Antibody Fv variants against a helix-turn-helix transcriptional regulator from Deinococci

A glutamate on a helix of the target, a helix-turn-helix transcriptional regulator from Deinococci, stood out at the site, where both chains of the starting antibody Fv converged on it. All structures and effects were computed rather than measured, each effect by comparing predicted interfaces.

Target sequence: MTHADDPSRTDPKGNGGKPEQKRVDQDKPLYVISVAAELVDMHPQTLRLYERKGLIEPSRSAGKTRLYSQRNIEQLREIRRLTQELGVNLAGVEEIIRLRQRLDELQSNMEGRISTLQSQLSDHMADLWQRMLPAPEDSEPEEE

Starting Fv: VH: EVTLKESGPALVKPTQTLTLTCTFSGTSLSDSGDKFGWIRQPPGKALEWLANIILPDYESYNPSLKNRLTISKDTSKNQVVLTMTNMDPVDTATYYCARIDRTLRIVWGQGTMVTVSS VL: DIQMTQSPSSLSASVGDRVTITCLASEDIDDYLAWYQQKPGKAPKLLIYAADNLESGVPSRFSGSGSGTDYTLTISSLQPEDFATYYCQQLFGGPYTFGGGTKVEIK

This is the structural model for those sequences.
Amino acid sequence: MTHADDPSRTDPKGNGGKPEQKRVDQDKPLYVISVAAELVDMHPQTLRLYERKGLIEPSRSAGKTRLYSQRNIEQLREIRRLTQELGVNLAGVEEIIRLRQRLDELQSNMEGRISTLQSQLSDHMADLWQRMLPAPEDSEPEEE
Amino acid sequence: EVTLKESGPALVKPTQTLTLTCTFSGTSLSDSGDKFGWIRQPPGKALEWLANIILPDYESYNPSLKNRLTISKDTSKNQVVLTMTNMDPVDTATYYCARIDRTLRIVWGQGTMVTVSS
Amino acid sequence: DIQMTQSPSSLSASVGDRVTITCLASEDIDDYLAWYQQKPGKAPKLLIYAADNLESGVPSRFSGSGSGTDYTLTISSLQPEDFATYYCQQLFGGPYTFGGGTKVEIK
């Protein structure tokens, strides 16, 4: 049997000694085309072709220069793997990318539904907690 | 802003190894997609790109010189180092370091003249 | 490698003249082009980056234009201090090749 005691947070602070990799903002625009091309071992014209086919969406600087994010680099590496190592044609690559986007959407939708249920449960537990307090009418009105 | 200064020997004998150091101020070698590199210009001749490092760790080299070049960084000293082996009189040139930022703006060092002769 | 063909190789002009220097790339370089001025015994000085962006501190008589494979540096009114050799460089794909240079002499 569970009891709704004070719902204190037990998440410890100061867990900073983690050995995790530095998390770079995956969508921050970082690389100009020549740099991106070197990082993925492709010709820059290939990156432009992939953009025209909708396989990658780099952002633009104020001066119209394409800027690639770390997510764009990982996308380009996967395209390179599919085309050069596995022999998948570009039509197949397009479909694989669409399927991944669909899976990400499903995951996001599922996470949103879970978050909604968690919020509803938290509200219910808070309501039960309020009804269990011994003397709620003894509270003085809050003034200024 | 960003400034760059090359240092190294002015005279090198044939077959020796050249080591050049580029010291930066106004930026850090710890992050981002900035590119740092080395360019040379033989007297009266065109500029030639030698090597670059893209932070944090990607290195690339001019294919015709690749077996003779090594580029590295020393983050604690804010330095980028070029090593070129088996120097020959044809390698006599002014050597520049450079930084290319995300807007394709290039900042050059002042250059250091290296003469290769016996 | 992306070839950069720069023309003319040299020119003579009078103070006040409009001077035009061109660079032709062997393939589309998508405005990844820089222009430099180099005076004898000095390092190259950046004038124009990303094809048409004027570097800070560079006089407004310098301008860059063009797209694709064809690029142009223009000096609208040549001044005595503009005696120099001018270079283009592509930054689209490695190796980052330079044009052969244009020596500008003032009459």
């Amino acid at each position: 049997m569970t009891h709704a005691d004070d719902p204190s947070r037990t998440d410890p602070k100061g867990n900073g000694g983690k050995p995790e990799q530095k998390r770079v903002d995956q969508d921050k625009p970082l690389y100009v085309i020549s740099v991106a091309a070197e990082l993925v071992d492709m010709h820059p014209q290939t990156l432009r072709l992939y953009e025209r086919k909708g396989l990658i969406e780099p952002s633009r600087s104020a001066g119209k220069t394409r800027l690639y994010s770390q997510r764009n680099i990982e996308q380009l590496r996967e395209i390179r793997r599919l085309t050069q190592e596995l022999g998948v044609n570009l039509a197949g690559v397009e479909e694989i990318i669409r399927l991944r986007q669909r899976l990400d959407e499903l995951q996001s939708n599922m996470e949103g539904r879970i978050s909604t249920l968690q919020s509803q449960l938290s509200d219910h537990m808070a309501d039960l907690w309020q009804r269990m307090l011994p003397a709620p009418e003894d509270s003085e009105p809050e003034e200024e | 802003e960003v400034t760059l200064k090359e240092s190294g020997p002015a005279l090198v004998k044939p077959t020796q190894t050249l080591t050049l150091t580029c010291t930066f101020s106004g930026t850090s070698l710890s992050d981002s997609g900035d590119k740092f590199g080395w360019i040379r210009q033989p007297p009266g001749k065109a500029l030639e790109w030698l090597a670059n490092i893209i932070l944090p760790d990607y290195e690339s080299y001019n294919p015709s010189l690749k077996n003779r070049l090594t580029i590295s960084k020393d983050t604690s000293k804010n330095q980028v180092v070029l090593t070129m082996t088996n120097m020959d009189p044809v390698d006599t040139a002014t050597y520049y370091c450079a930084r290319i930022d995300r807007t394709l703006r290039i900042v050059w060092g002042q250059g250091t003249m290296v003469t290769v002769s016996s | 490698d992306i070839q950069m063909t720069q023309s003319p190789s040299s020119l003579s002009a009078s103070v006040g003249d409009r001077v035009t220097i061109t660079c032709l790339a062997s393939e589309d370089i998508d405005d990844y082009l820089a222009w430099y001025q180099q005076k004898p015994g000095k390092a190259p000085k950046l004038l124009i980056y990303a094809a048409d962006n004027l570097e800070s501190g560079v006089p407004s008589r310098f301008s860059g234009s063009g797209s694709g494979t064809d690029y142009t540096l223009t000096i609208s009114s040549l001044q005595p201090e503009d005696f120099a050799t001018y270079y283009c460089q592509q930054l689209f794909g490695g190796p980052y090749t330079f044009g052969g240079g244009t020596k500008v002499e003032i009459k």

Binder residues are marked HC (heavy chain) or LC (light chain) and numbered sequentially along each chain; unmarked residues are the target's. Each round modified the incumbent, the best design so far, and was compared with it.

In round 1, LC Y32W + LC L91E came out level in the prediction. The tryptophan in CDR-L1 lay against Ile33 and Thr65, as the tyrosine had, and reached Val32, but gave up a hydrogen bond to the Ile33 backbone. LC Glu91 in CDR-L3 kept the leucine's main-chain hydrogen bond to Ser34.

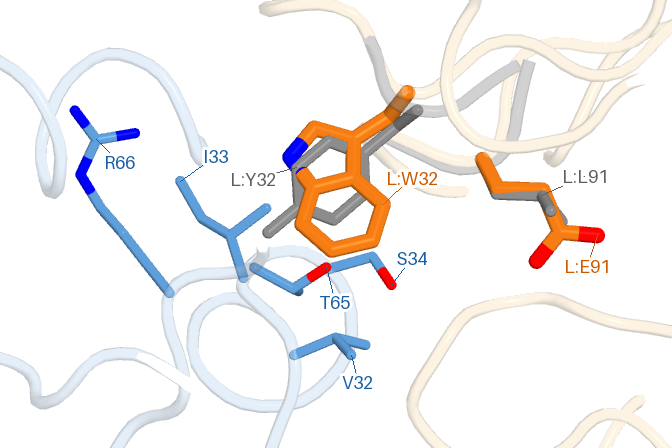
LC Y32W + LC L91E beside Val32, Ile33, Ser34 and Thr65, with old side chains gray, new ones orange and target residues blue. Throughout, dashed lines are the polar contacts of just the one model drawn; only those that persist from model to model count as bonds in the text.

HC T103S, in round 2, left predicted binding about the same. Neither threonine nor serine made a lasting contact with the target from this CDR-H3 position.

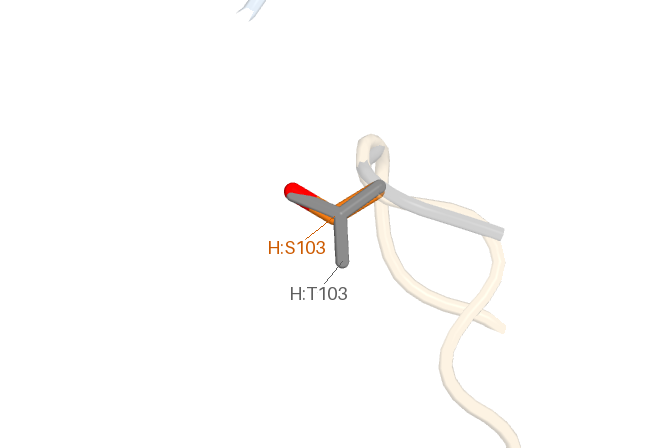
HC T103S, with the old binder laid onto the new pose and no target residue close enough to draw.

In round 3, HC R102K was predicted to bind about as tightly as the incumbent. The CDR-H3 arginine had rested on Leu30, close to the like charge of Lys28. Lysine, also long and positive, rested on Leu30 and Leu67.

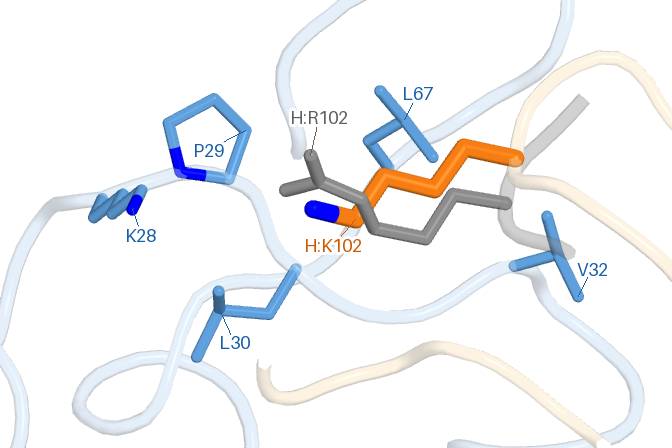
HC R102K near Lys28, Leu30 and Leu67.

Round 4, LC D28H + LC D30T, came out behind in the prediction. In CDR-L1, LC Asp28 had formed a salt bridge with Arg48 and a main-chain hydrogen bond to Gln45, while LC Asp30 lay against Arg48 and paired with Arg66. The variant could not be placed reliably. Removing negative charge opposite these arginines was a likely cause, though the replacements were not separated.

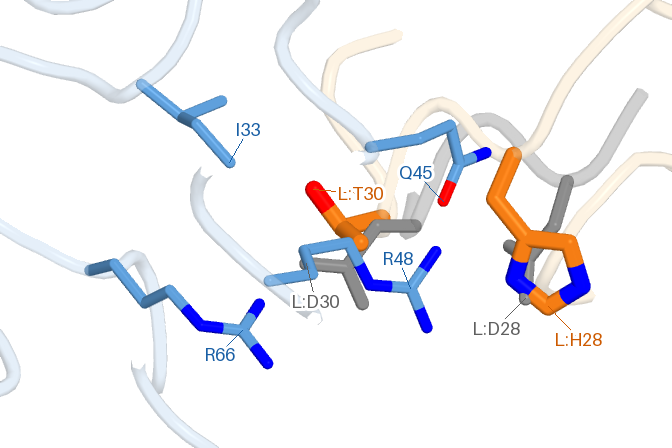
LC D28H + LC D30T, laid onto the earlier pose, with Gln45, Arg48 and Arg66.

With LC F92M, in round 5, the Fv was predicted to bind more weakly. The CDR-L3 phenylalanine had nestled among Ile33, Pro44, Gln45 and Arg48, and the variant's position on the target was uncertain. Because methionine is also hydrophobic, the result suggested that this patch suited a broad, rigid ring better than a flexible chain.

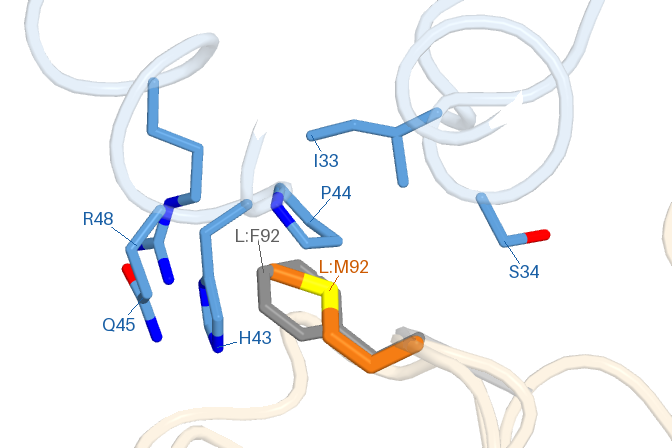
LC F92M, laid onto the earlier pose, among Ile33, Pro44, Gln45 and Arg48.

In round 6, HC Y58K + LC F92V came out behind in the prediction. HC Tyr58 in CDR-H2 had covered Glu38 and Leu39 and hydrogen-bonded to the Glu38 backbone. No dependable pose emerged for the variant. Valine was probably too short to fill the phenylalanine's place, but either lost ring could have contributed.

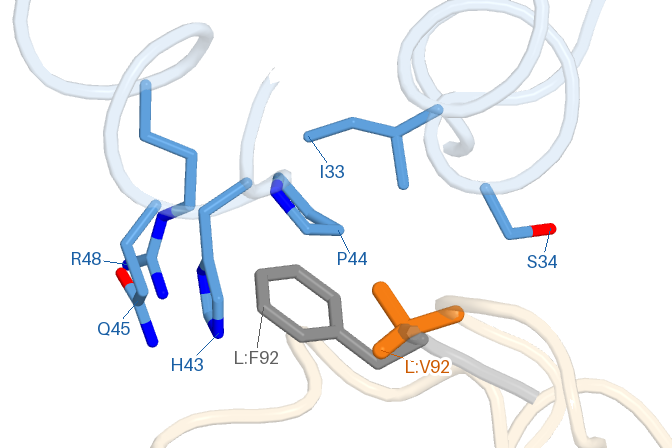
LC F92V, laid onto the earlier pose, with Ile33, Pro44, Gln45 and Arg48.

Round 7, HC S60R + LC Y96H, was predicted to bind more tightly and replaced the starting design as incumbent. HC Ser60 in CDR-H2 and LC Tyr96 in CDR-L3 had both hydrogen-bonded to Glu38. The arginine now formed a salt bridge with it, while the smaller histidine stayed against Ser34 and hydrogen-bonded there instead. Elsewhere, HC Leu104 reached Thr65, LC Asp31 paired with Lys64, and LC Tyr32 bonded to the Arg66 backbone. This round alone could not assign the gain to either replacement.

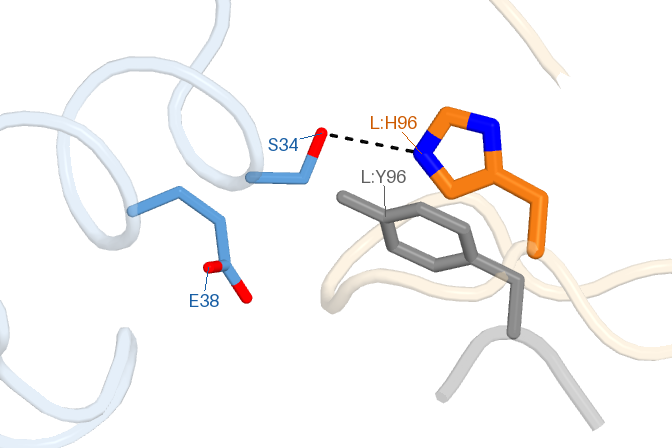
LC Y96H beside Ser34 and Glu38.

In round 8, LC D28S + LC Y32V came out far behind in the prediction. The pair removed both the carboxylate facing Arg48 and the tyrosine that spanned Ile33, Thr65 and the Arg66 backbone. The variant had no trustworthy placement, plausibly because CDR-L1 lost charge pairing and packing together.

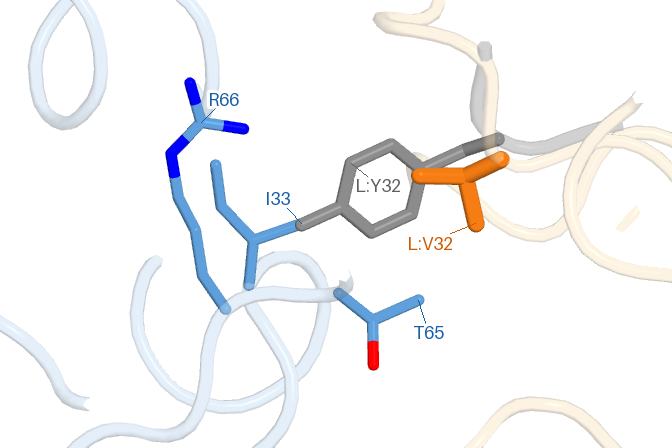
LC Y32V, laid onto the earlier pose, with Ile33, Thr65 and Arg66.

HC T103H + LC L91T, in round 9, made no appreciable difference to predicted binding and was not kept. The histidine grazed Ser61, where threonine had made no steady contact, and LC Thr91 brushed Ser34 as lightly as leucine had.

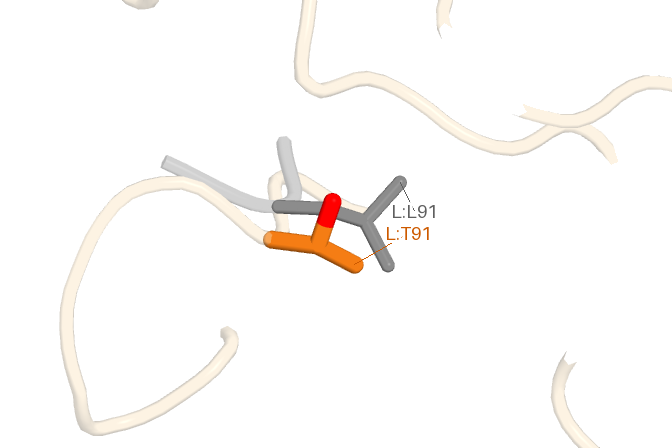
LC L91T, with no target residue close enough to draw.

In round 10, LC H96Y was predicted to bind far more weakly. Restoring tyrosine removed the histidine that bonded to Ser34, and the complex could no longer be modelled with confidence. The variant was simply the starting design with HC Arg60, so the arginine alone did not account for round 7. The compact imidazole probably fitted better beside Ser34.

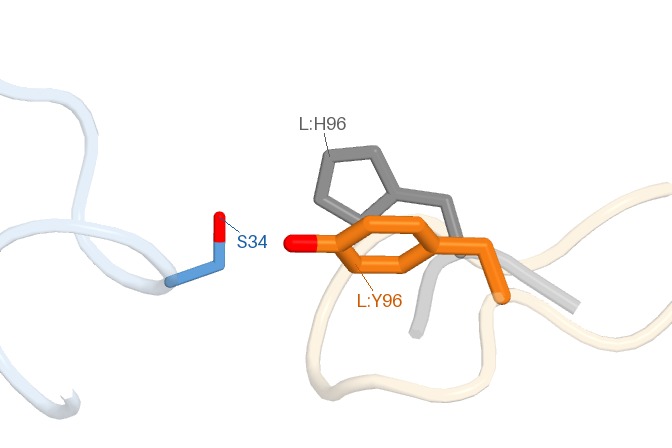
LC H96Y, laid onto the earlier pose, beside Ser34.

LC G94Y, in round 11, came out far behind in the prediction. The glycine had only skimmed Ser34 and Glu38, and the variant yielded no reliable pose. A large ring may have crowded the target helix, or CDR-L3 may have needed the backbone freedom of glycine.

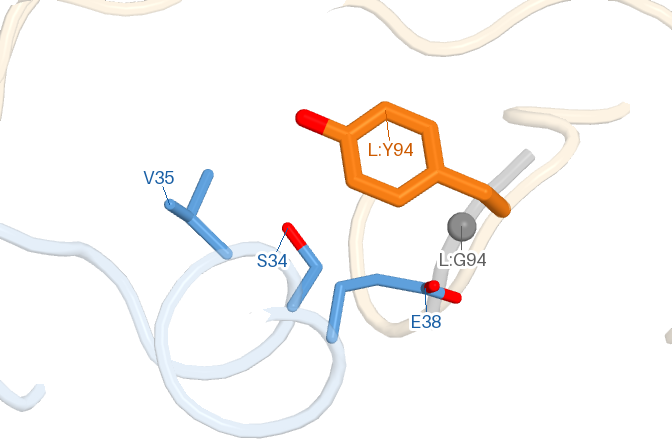
LC G94Y, laid onto the earlier pose, with Ser34, Val35 and Glu38.

In round 12, HC R60S + HC T103S came out ahead in the prediction and became the incumbent, with LC His96 retained. The arginine's salt bridge to Glu38 gave way to a marginal serine contact, and HC Ser103 made no steady contact, so the contacts did not explain the gain. HC T103S had been neutral in round 2, which pointed tentatively to HC R60S, although the background differed.

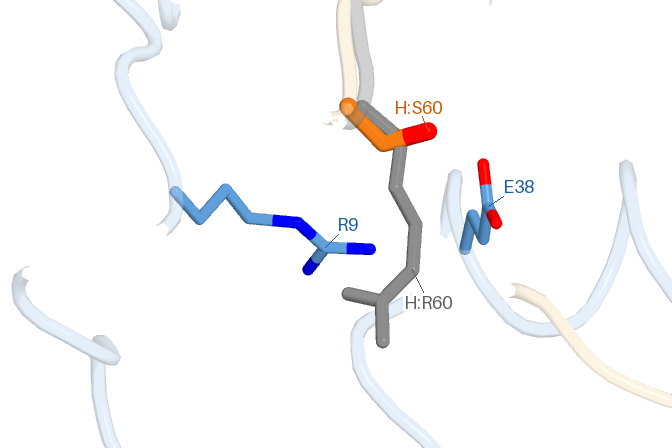
HC R60S, with the old binder laid onto the new pose, near Arg9 and Glu38.

Round 13, LC L91R, was predicted to bind far more weakly. Both leucine and arginine made only glancing contact with Ser34, which left the loss unexplained. Since glutamate and threonine had been tolerated here in paired replacements, arginine's length or positive charge may have been responsible.

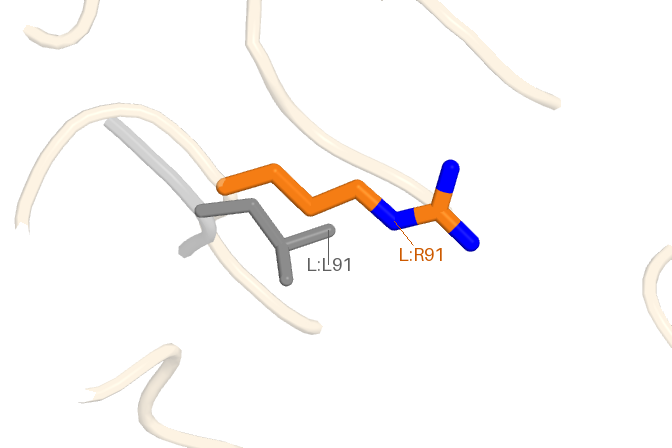
LC L91R, with no target residue within drawing distance.

In round 14, HC S32W + LC Y32I came out behind in the prediction. The CDR-H1 serine had brushed Val24, Leu30 and Tyr31, and the bulkier tryptophan made similarly faint contact with Glu20, Leu30, Tyr31 and Gln70. LC Ile32 scarcely reached Ile33 and lost the tyrosine's contacts with Thr65 and the Arg66 backbone. The hydrogen bond from LC Glu27 to Gln45 also disappeared.

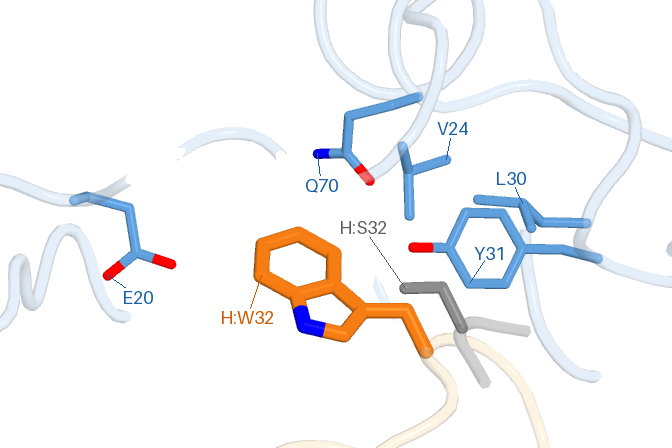
HC S32W near Glu20, Val24, Leu30, Tyr31 and Gln70.

LC Y32V alone, in round 15, was predicted to bind more weakly. Valine only grazed Ile33 and missed Thr65 and Arg66, and a regained main-chain hydrogen bond from LC Leu91 to Ser34 did not compensate. Together with the tolerance of tryptophan in round 1, this suggested that a large aromatic surface mattered more here than the hydroxyl.

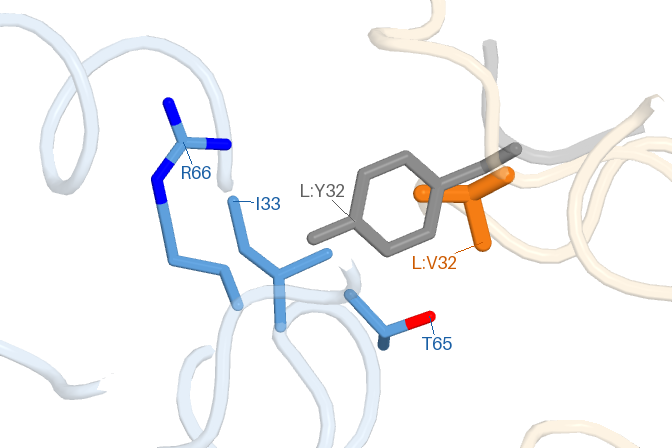
LC Y32V beside Ile33, Thr65 and Arg66.

In round 16, HC K35M was predicted to bind more tightly and became the incumbent. The CDR-H1 lysine had lain against Val35 and formed a salt bridge with Glu38; methionine kept only the Val35 contact. Burying a charge means stripping away its water, and the salt bridge may not have repaid that cost beside a hydrophobic valine.

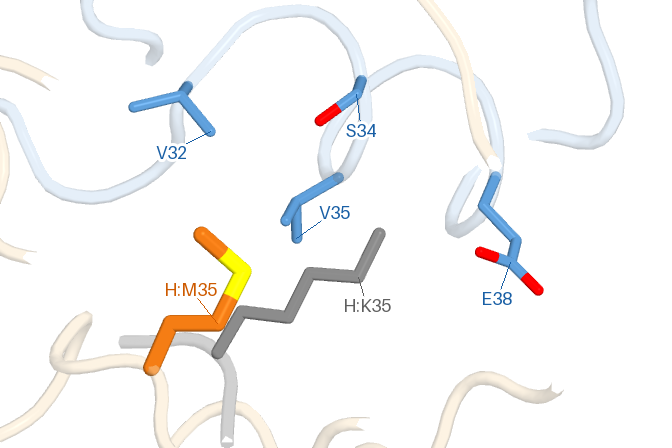
HC K35M with Val32, Ser34, Val35 and Glu38.

The best design overall carried HC K35M + HC T103S + LC Y96H. It was predicted to bind far more tightly than the start, and its interface was modelled with moderate confidence.

Final Fv: VH: EVTLKESGPALVKPTQTLTLTCTFSGTSLSDSGDMFGWIRQPPGKALEWLANIILPDYESYNPSLKNRLTISKDTSKNQVVLTMTNMDPVDTATYYCARIDRSLRIVWGQGTMVTVSS VL: DIQMTQSPSSLSASVGDRVTITCLASEDIDDYLAWYQQKPGKAPKLLIYAADNLESGVPSRFSGSGSGTDYTLTISSLQPEDFATYYCQQLFGGPHTFGGGTKVEIK

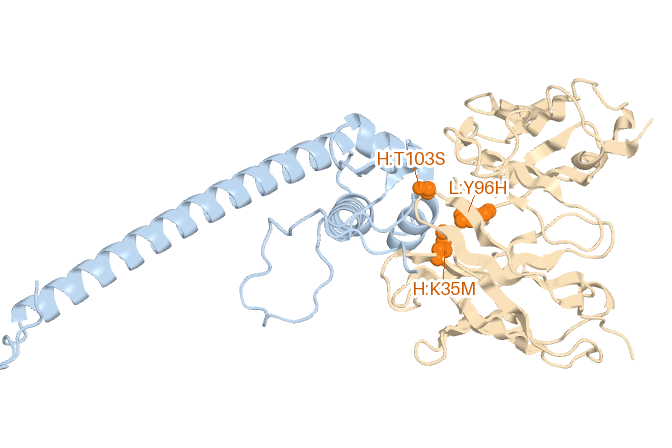
The final complex, with the target pale blue, the binder pale orange and side chains that differ from the start as orange spheres.

Against this target, the predictions favored aromatic rings at LC 92, among Ile33, Pro44, Gln45 and Arg48, and at LC 32, over Ile33 and Thr65, together with aspartates at LC 28 and LC 30 facing Arg48 and Arg66. Along the helix bearing Glu38, they favored histidine at LC 96 for Ser34 and uncharged methionine at HC 35 for Val35, with the small HC Ser60 hydrogen-bonding to Glu38 in the final model. HC Ile54 on Val35, HC Tyr58 on Glu38 and Leu39, HC Leu104 on Val32 and Thr65, a long basic residue at HC 102 by Leu30, and LC Glu27 bonded to His43 and Gln45 completed the interface. The predictions disfavored aliphatic replacements of LC Tyr32 or LC Phe92, joint loss of those aspartates, tyrosine at LC 94 or LC 96, and arginine at LC 91, and they did not require a salt bridge to Glu38.